The target is a LexA repressor DNA-binding domain-containing protein from Hyphomicrobiales, and the sequence shown may be a single domain of it.

Target sequence: MTGGLTHQQADTLRFIQAFITESGGAGPSYDEIKDALGLASKSGVNRLLKALEERGRIRRLPHRARAIEIIRGV

Starting minibinder sequence: MSKKELLDELKKEIDEYFAKQKKAGVDSSSSASENFIVAVYFISVIESKGLSDELVEQVREAGKRPSNIEDLEKDLKRIIEDVLEKQ

The two are predicted to dock like this:
Amino acid sequence: MTGGLTHQQADTLRFIQAFITESGGAGPSYDEIKDALGLASKSGVNRLLKALEERGRIRRLPHRARAIEIIRGV
Amino acid sequence: MSKKELLDELKKEIDEYFAKQKKAGVDSSSSASENFIVAVYFISVIESKGLSDELVEQVREAGKRPSNIEDLEKDLKRIIEDVLEKQ
């Protein structure tokens, strides 16, 4: 079960989590997300991140590179 | 789904991922950061399937090697085949 996420949204969240773990704490850039998921544009990435943010799954800090954080739920 | 079926599915996903990259005109050269990104993507896929930490470690190490993206594809496929042979 994706927990109310589309397959693409779930893939995005899983990639972000794995990236943070493998990088030692840094979030992926929008370009890195785009390339990893095979998306055509950064606007598609932004739409996915916005959906995850609205669902309380990530937090983004404005104007800061690699500022995507996973919100741990209970 | 059996472990063998999950590994076969993963192998298919690797084939499809790299076939899509080649069709899009991505050249054969790569940087260490590109290999890391692809390796991390497949780590996330492996974890979502509930496959072993050992497999994750092997993929992580493959992504650190200074190699082109075509060598990464071969390494990933070899890693999966080695696990399948032990089933």

All structures and binding outcomes described here are computed, and none is measured.

## Round 1: Ile37 and Arg60

The binder swaps Ile37→Trp/Arg60→Ile are made in the starting design, the first parent, or best design so far. Ile37, on helix 2, rests against the target's Phe15, Glu32 and Ala36, while Arg60, on helix 3, forms a salt bridge with its Glu22. Swapped into the parent, the pair is predicted to impair binding severely, and it is discarded. No reliable complex emerges. Tryptophan may overfill its site, and isoleucine cannot pair with a carboxylate, so either could be responsible.

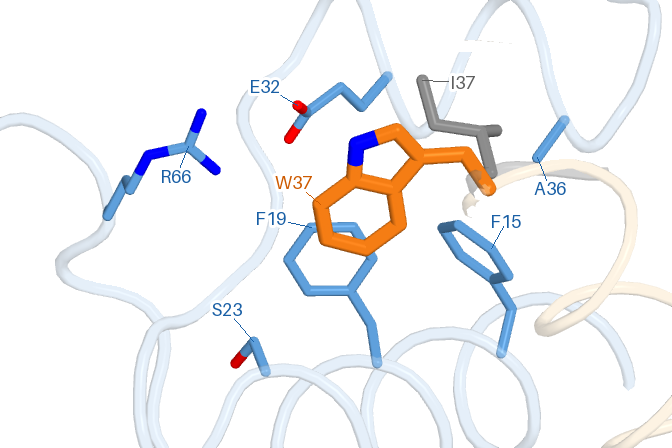
Ile37→Trp near target Phe15, Glu32 and Ala36, with the old side chain in gray, the new one in orange and target residues in blue. Only one of the repeated predictions is pictured each time, with dashes for its possible hydrogen bonds; the text goes by what most predictions agree on, which may be fewer bonds.

## Round 2: Val40 and Tyr41

Val40→Tyr/Tyr41→Met alters neighbours on the binder's helix 2. Val40 sits among target Phe15, Ala18, Phe19 and Glu22, and Tyr41 meets Phe15, Ala36 and Leu37. The predicted verdict is greatly reduced binding, so the parent stands. The model cannot place the variant with confidence, plausibly because a tyrosine ring is too large for the space valine fills.

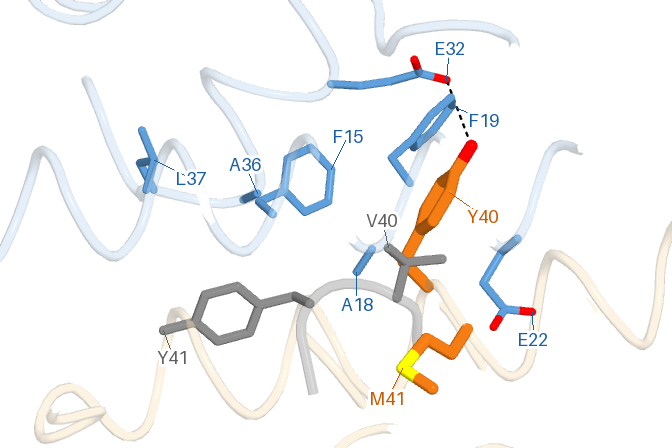
Val40→Tyr/Tyr41→Met with target Phe15, Ala18, Phe19 and Leu37.

## Round 3: Val40 and Tyr41 again

Val40→Met/Tyr41→Phe revisits the same binder positions, which share contact with target Phe15. Binding drops steeply in the model, and neither swap is kept. The binding mode again becomes uncertain. Since phenylalanine preserves the ring at 41, suspicion leans toward the longer side chain at 40.

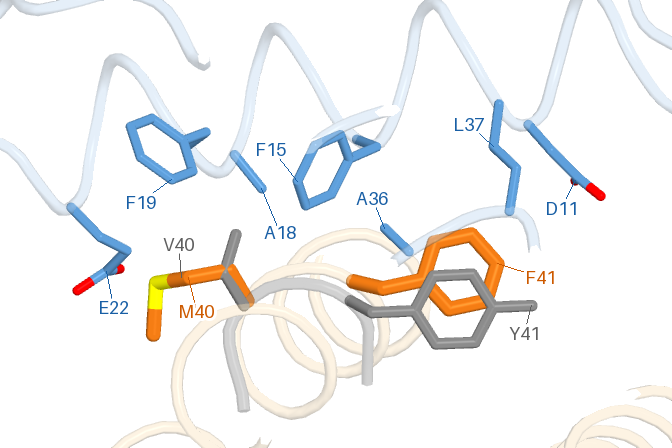
Val40→Met/Tyr41→Phe with target Phe15, Phe19, Ala36 and Leu37.

## Round 4: Ser44 and Ser48

Ser44→Trp/Ser48→Glu replaces binder serines a turn apart on helix 2, both lying against target Arg14. The change is predicted to weaken binding sharply and is rejected. No convincing arrangement is found. Glutamate could in principle pair with the arginine, but a bulky tryptophan at 44 may hold the surfaces apart.

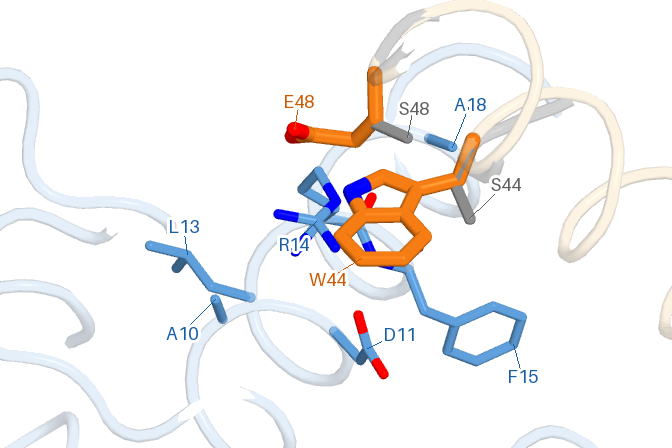
Ser44→Trp/Ser48→Glu near target Asp11, Arg14 and Phe15.

## Round 5: Phe36 and Ser44

In Phe36→Met/Ser44→Lys, the binder's Phe36 starts against target Phe19, Glu22 and Ser23, and its Ser44 against Arg14. The computed verdict is much weaker binding, leaving the parent in place. Without a dependable complex the cause is conjectural: methionine gives up ring-to-ring packing, and lysine brings positive charge toward an arginine.

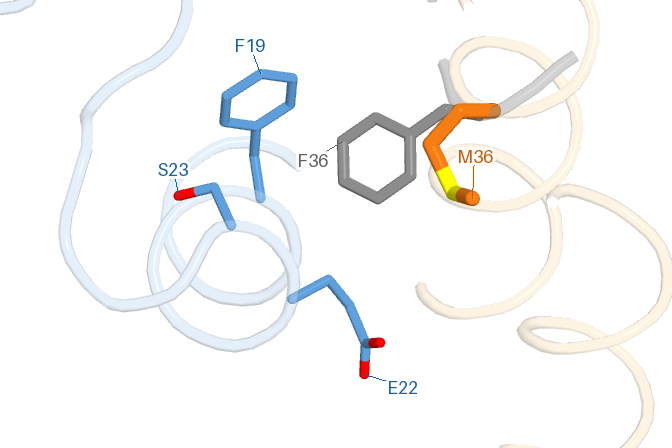
Phe36→Met beside target Phe19, Glu22 and Ser23.

## Round 6: Ser44 and Glu47

Ser44→Tyr/Glu47→Lys changes the binder serine beside target Arg14 and a helix 2 glutamate that only grazes target Ala18. Modelled binding falls heavily, and the pair is dropped. The variant has no well-defined position on the target. A third large residue at 44 has now accompanied a loss, suggesting little room there, although the charge reversal at 47 may contribute.

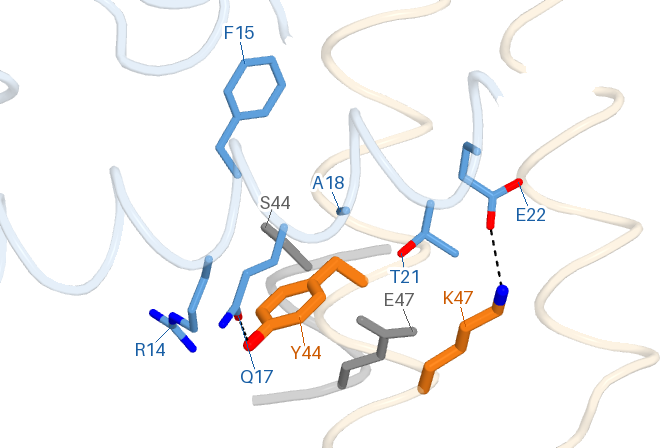
Ser44→Tyr/Glu47→Lys with target Arg14, Ala18 and Thr21.

## Round 7: Val40 and Arg60

Val40→Ile/Arg60→His edits the binder's valine by target Phe15 and Phe19, and its arginine paired with target Glu22. These swaps are expected to impair binding greatly, and the parent is retained. No trustworthy complex results. Isoleucine adds just one carbon, which a snug site might still resist, while histidine is too short and usually too weakly charged to replace arginine.

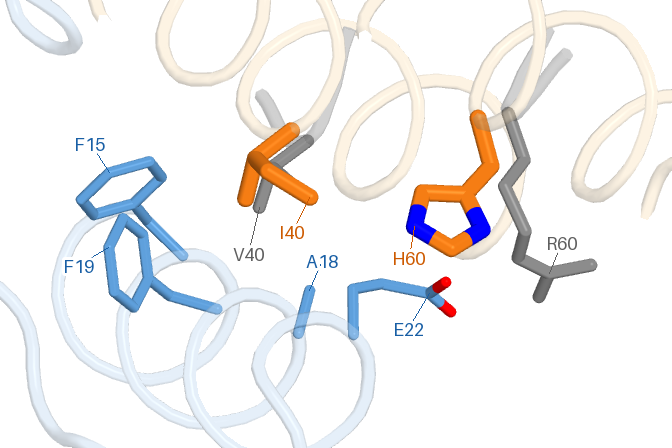
Val40→Ile/Arg60→His with target Phe15, Phe19 and Glu22.

## Round 8: Gln21 and Ile43

Gln21→Asn/Ile43→Phe involves the binder's helix 1, where Gln21 brushes target Asp35, and helix 2, where Ile43 leans on target Glu22. The predicted verdict is reduced binding, and the variant is set aside. Asn21 still skims Asp35, and Phe43 reaches Ala18 as well as Glu22. Binder Lys20 also gains packing and a backbone hydrogen bond at target Gly38. These added contacts do not explain the decline.

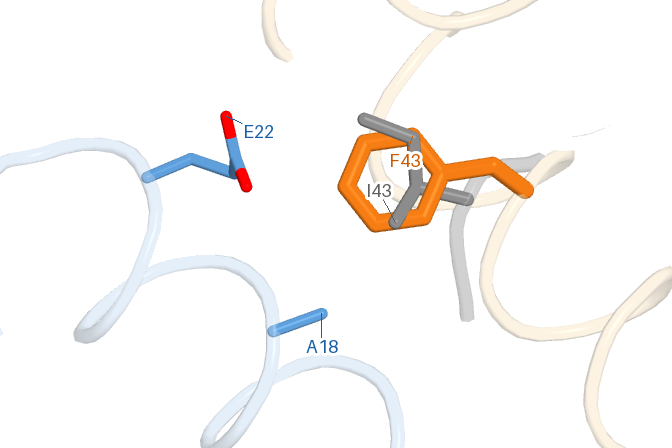
Ile43→Phe beside target Ala18 and Glu22.

## Round 9: Tyr17 and Tyr41

Tyr17→Phe/Tyr41→Leu replaces two binder tyrosines. Tyr17, on helix 1, lightly touches target Asp35 and Ala36, and Tyr41 lies against Phe15, Ala36 and Leu37. Predicted binding drops sharply, so neither swap survives. The model settles on no reliable complex. Leucine may cover target Phe15 less well than a ring does, though the hydroxyl lost at 17 could also matter.

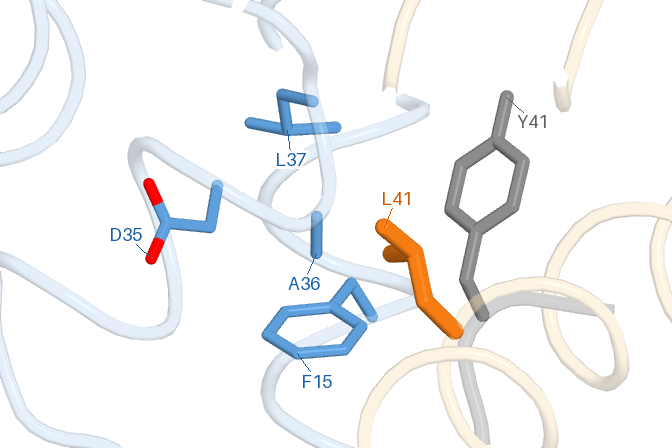
Tyr41→Leu near target Phe15, Ala36 and Leu37.

## Round 10: Tyr17 and Arg60

Tyr17→Leu/Arg60→Phe changes the binder's light contact with target Asp35 and Ala36 and its salt bridge to Glu22. In the parent, this combination is computed to damage binding badly, and it is abandoned. Placement on the target is again uncertain. Every loss of Arg60 so far has gone this way, which suggests that its charge matters, although each came with another swap.

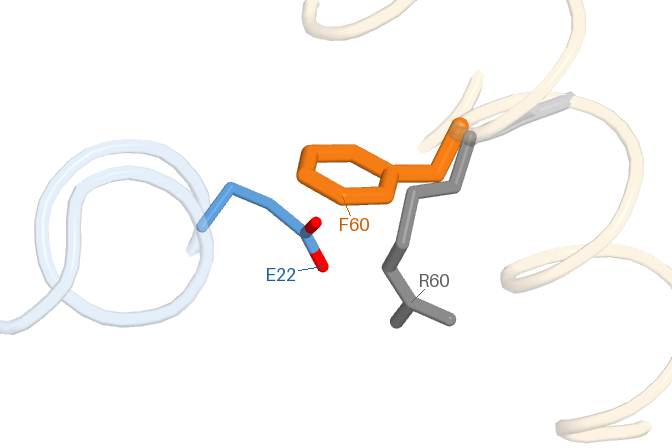
Arg60→Phe near target Glu22.

## Round 11: Phe36 and Ser44 again

Phe36→Tyr/Ser44→Ile returns to the binder residues facing target Phe19, Glu22 and Ser23 at one end of the interface and Arg14 at the other. The modelled verdict is far weaker binding, and the parent stays. No credible complex forms. Isoleucine fits the pattern of crowding at 44, but the added hydroxyl at 36 cannot be cleared.

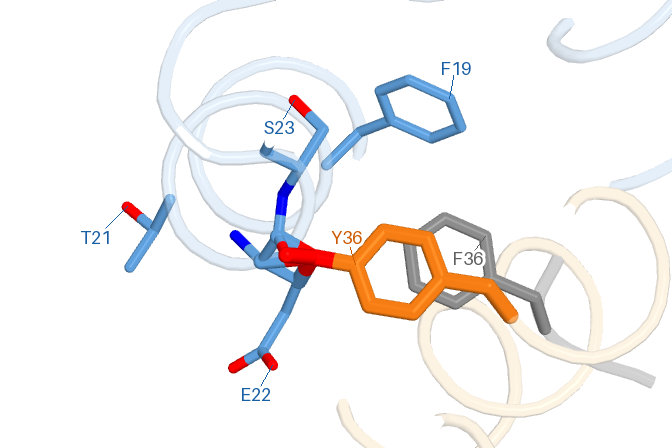
Phe36→Tyr beside target Phe19, Glu22 and Ser23.

## Round 12: Lys11 and Glu47

Lys11→Leu/Glu47→Trp pairs a binder helix 1 residue that has no lasting target contact with the glutamate grazing target Ala18. Binding rises in the model, and this variant becomes the parent. Trp47 lies across target Ala18 and Thr21, while Leu11 makes no steady contact. Binder Lys20 gains a hydrogen bond to the backbone of target Leu37, and Tyr41 loses its packing against target Ala36. The broad indole plausibly covers surface that glutamate left open, though an indirect contribution from Leu11 remains possible.

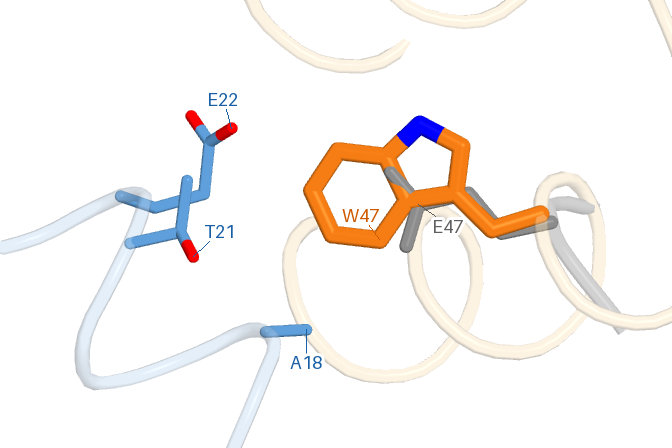
Glu47→Trp with target Ala18, Thr21 and Glu22.

## Round 13: Ile43 and Ser48

Ile43→His/Ser48→Tyr alters the binder residues resting on target Glu22 and Arg14, respectively. Swapped into the new parent, the pair is predicted to impair binding severely and is discarded. The complex is no longer confidently modelled. Both rings add bulk, and a ring at 43 also accompanied the decline in round 8, so that position may prefer an aliphatic side chain.

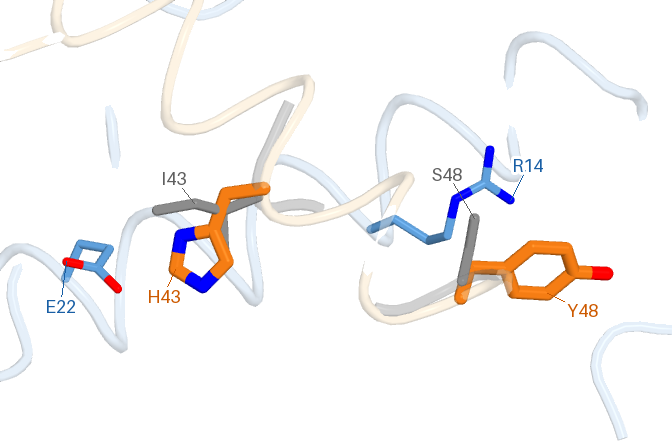
Ile43→His/Ser48→Tyr with target Arg14 and Glu22.

## Round 14: Lys20 and Val40

In Lys20→Thr/Val40→Leu, binder Lys20 begins hydrogen-bonded to the backbone of target Leu37 and against Gly38, while Val40 occupies the site by Phe15 and Phe19. The predicted verdict is greatly reduced binding, and the parent is unchanged. No dependable structure of the pair emerges. Threonine probably cannot reach the target backbone, and leucine is yet another enlargement at 40.

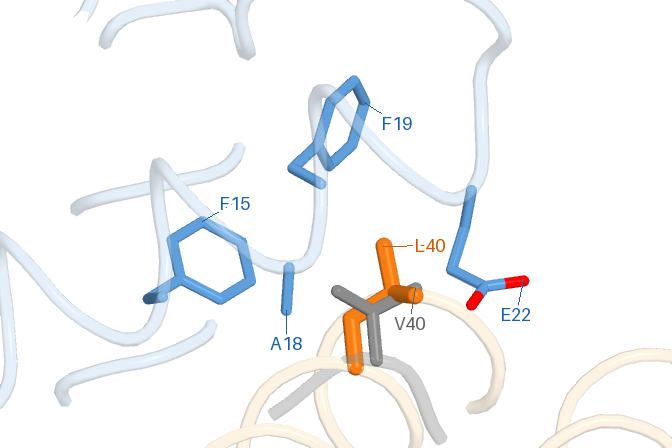
Val40→Leu among target Phe15, Ala18, Phe19 and Glu22.

## Round 15: Ser44 and Ser48 again

Ser44→Gly/Ser48→Asp replaces both binder serines that lie against target Arg14. Computed binding rises, and both swaps pass into a new parent. Asp48 forms a salt bridge with Arg14, while Gly44 only skims Arg14 and Ala18. Binder Tyr41 gains a hydrogen bond to Arg14 and Trp47 extends to target Glu22, whereas Phe36 loses contact with Glu22 and Tyr41 with Leu37. Glycine may make room for the arginine to meet its new partners. That would fit round 4, where an acid at 48 came with a bulky 44, but neither swap is tested alone.

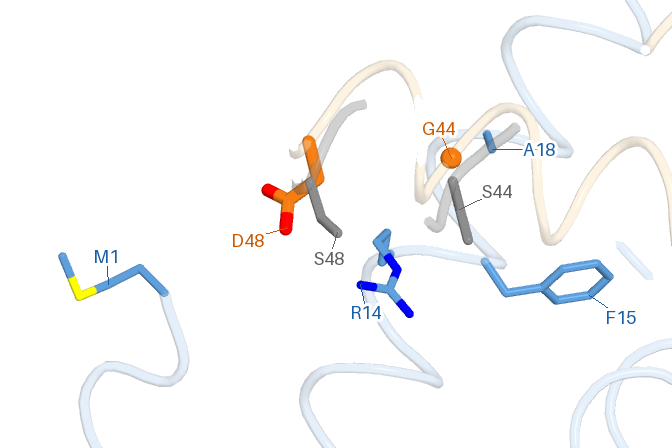
Ser44→Gly/Ser48→Asp with target Arg14, Phe15 and Ala18.

## Round 16: Val26 and Glu34

Val26→Leu/Glu34→Asp changes a binder loop residue that brushes target Asp35 and Gly38, and a helix 2 residue without steady target contact. The pair leaves predicted binding essentially unaltered and is not adopted. Leu26 only grazes Asp35, and Asp34 puts a like charge near that same target residue. Both positions appear peripheral enough to tolerate conservative swaps.

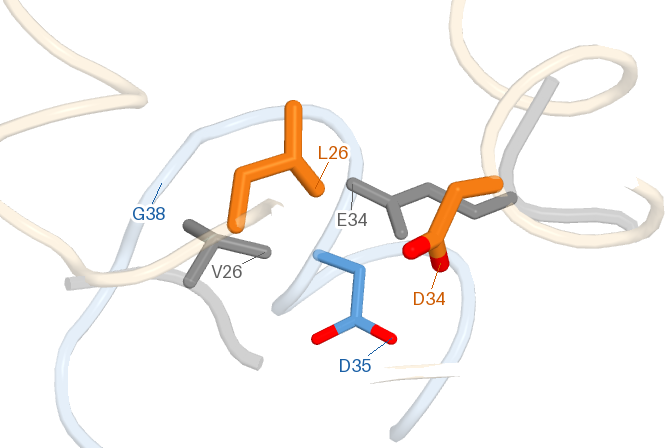
Val26→Leu/Glu34→Asp near target Asp35 and Gly38.

## Round 17: Val26 and Tyr41

Val26→Leu/Tyr41→Phe combines that same binder loop position with the tyrosine that now hydrogen-bonds to target Arg14 and rests on Phe15. The modelled verdict is roughly unchanged binding, so the parent is kept. Leu26 has no lasting contact, and Phe41 meets target Asp11 and Phe15. The hydrogen bond disappears, as do binder Asp48's salt bridge and Arg60's packing against target Glu22. The ring thus seems to matter more than the hydroxyl, and the Asp48 bridge appears dispensable here. The result also points toward Met40 in round 3, although the parent differed.

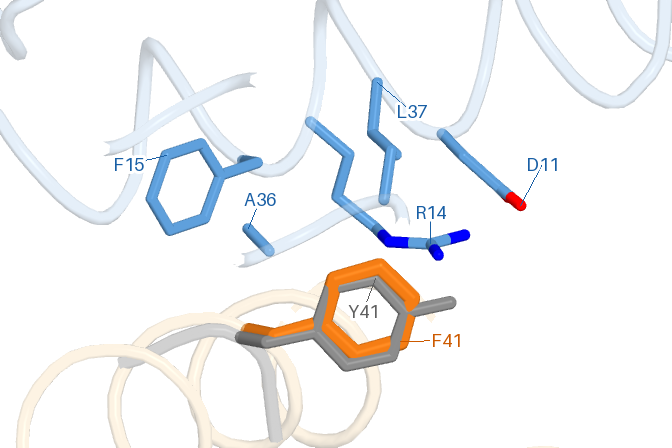
Tyr41→Phe with target Asp11, Arg14 and Phe15.

## Round 18: Tyr41 and Arg60

Tyr41→Glu/Arg60→His edits the binder's contacts with target Arg14 and Phe15 and its salt bridge with Glu22. Binding drops steeply in the model, and the swaps are rejected. No confident complex remains. Glutamate puts a charge against the hydrophobic Phe15, and histidine probably forfeits the bridge, so either could account for the loss.

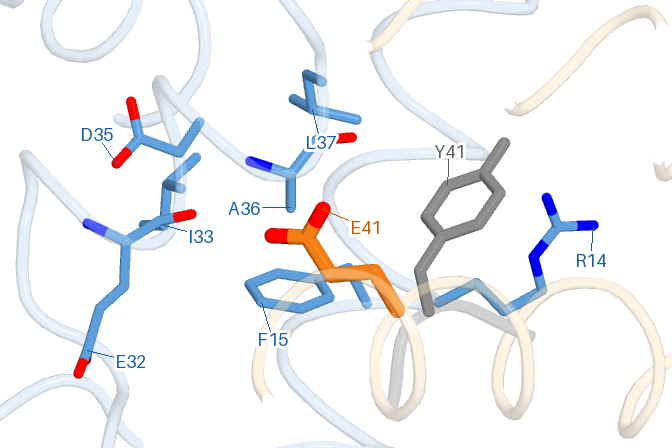
Tyr41→Glu near target Arg14, Phe15 and Leu37.

## The final design

The best design is the round 15 variant, carrying Lys11→Leu/Ser44→Gly/Glu47→Trp/Ser48→Asp. It is predicted to bind far better than the starting design, with a confidently modelled interface.

Final sequence: MSKKELLDELLKEIDEYFAKQKKAGVDSSSSASENFIVAVYFIGVIWDKGLSDELVEQVREAGKRPSNIEDLEKDLKRIIEDVLEKQ

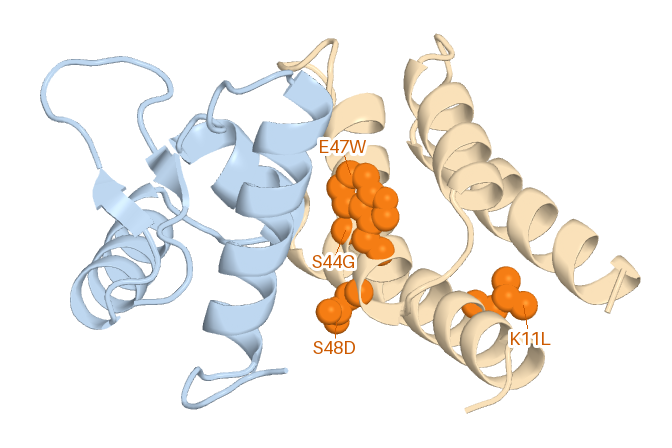
The final complex, with the target in pale blue, the binder in pale orange and side chains that differ from the start as orange spheres.

## What the target wants

The predictions favor a binder whose helix 2 lays hydrophobic side chains over target Phe15, Ala18 and Phe19: phenylalanine at 36, isoleucine at 37, a compact valine at 40 and an aromatic ring at 41. Further along the binder, they favor isoleucine at 43 against target Glu22 and tryptophan at 47 across Ala18, Thr21 and Glu22.

Complementary charges flank this patch. Binder Arg60 pairs with target Glu22, while glycine at 44 with aspartate at 48 suits target Arg14, which binder Val45 also touches. From helix 1, Tyr17, Lys20 and Gln21 hydrogen-bond to the backbone of target Ala36, Leu37 and Asp35, respectively.

The predictions argue against enlarging binder positions 40 or 44, placing a ring at 43, removing the ring at 41 or replacing Arg60. Because every swap is made with a partner, these preferences are inferred from recurring patterns and are not isolated effects.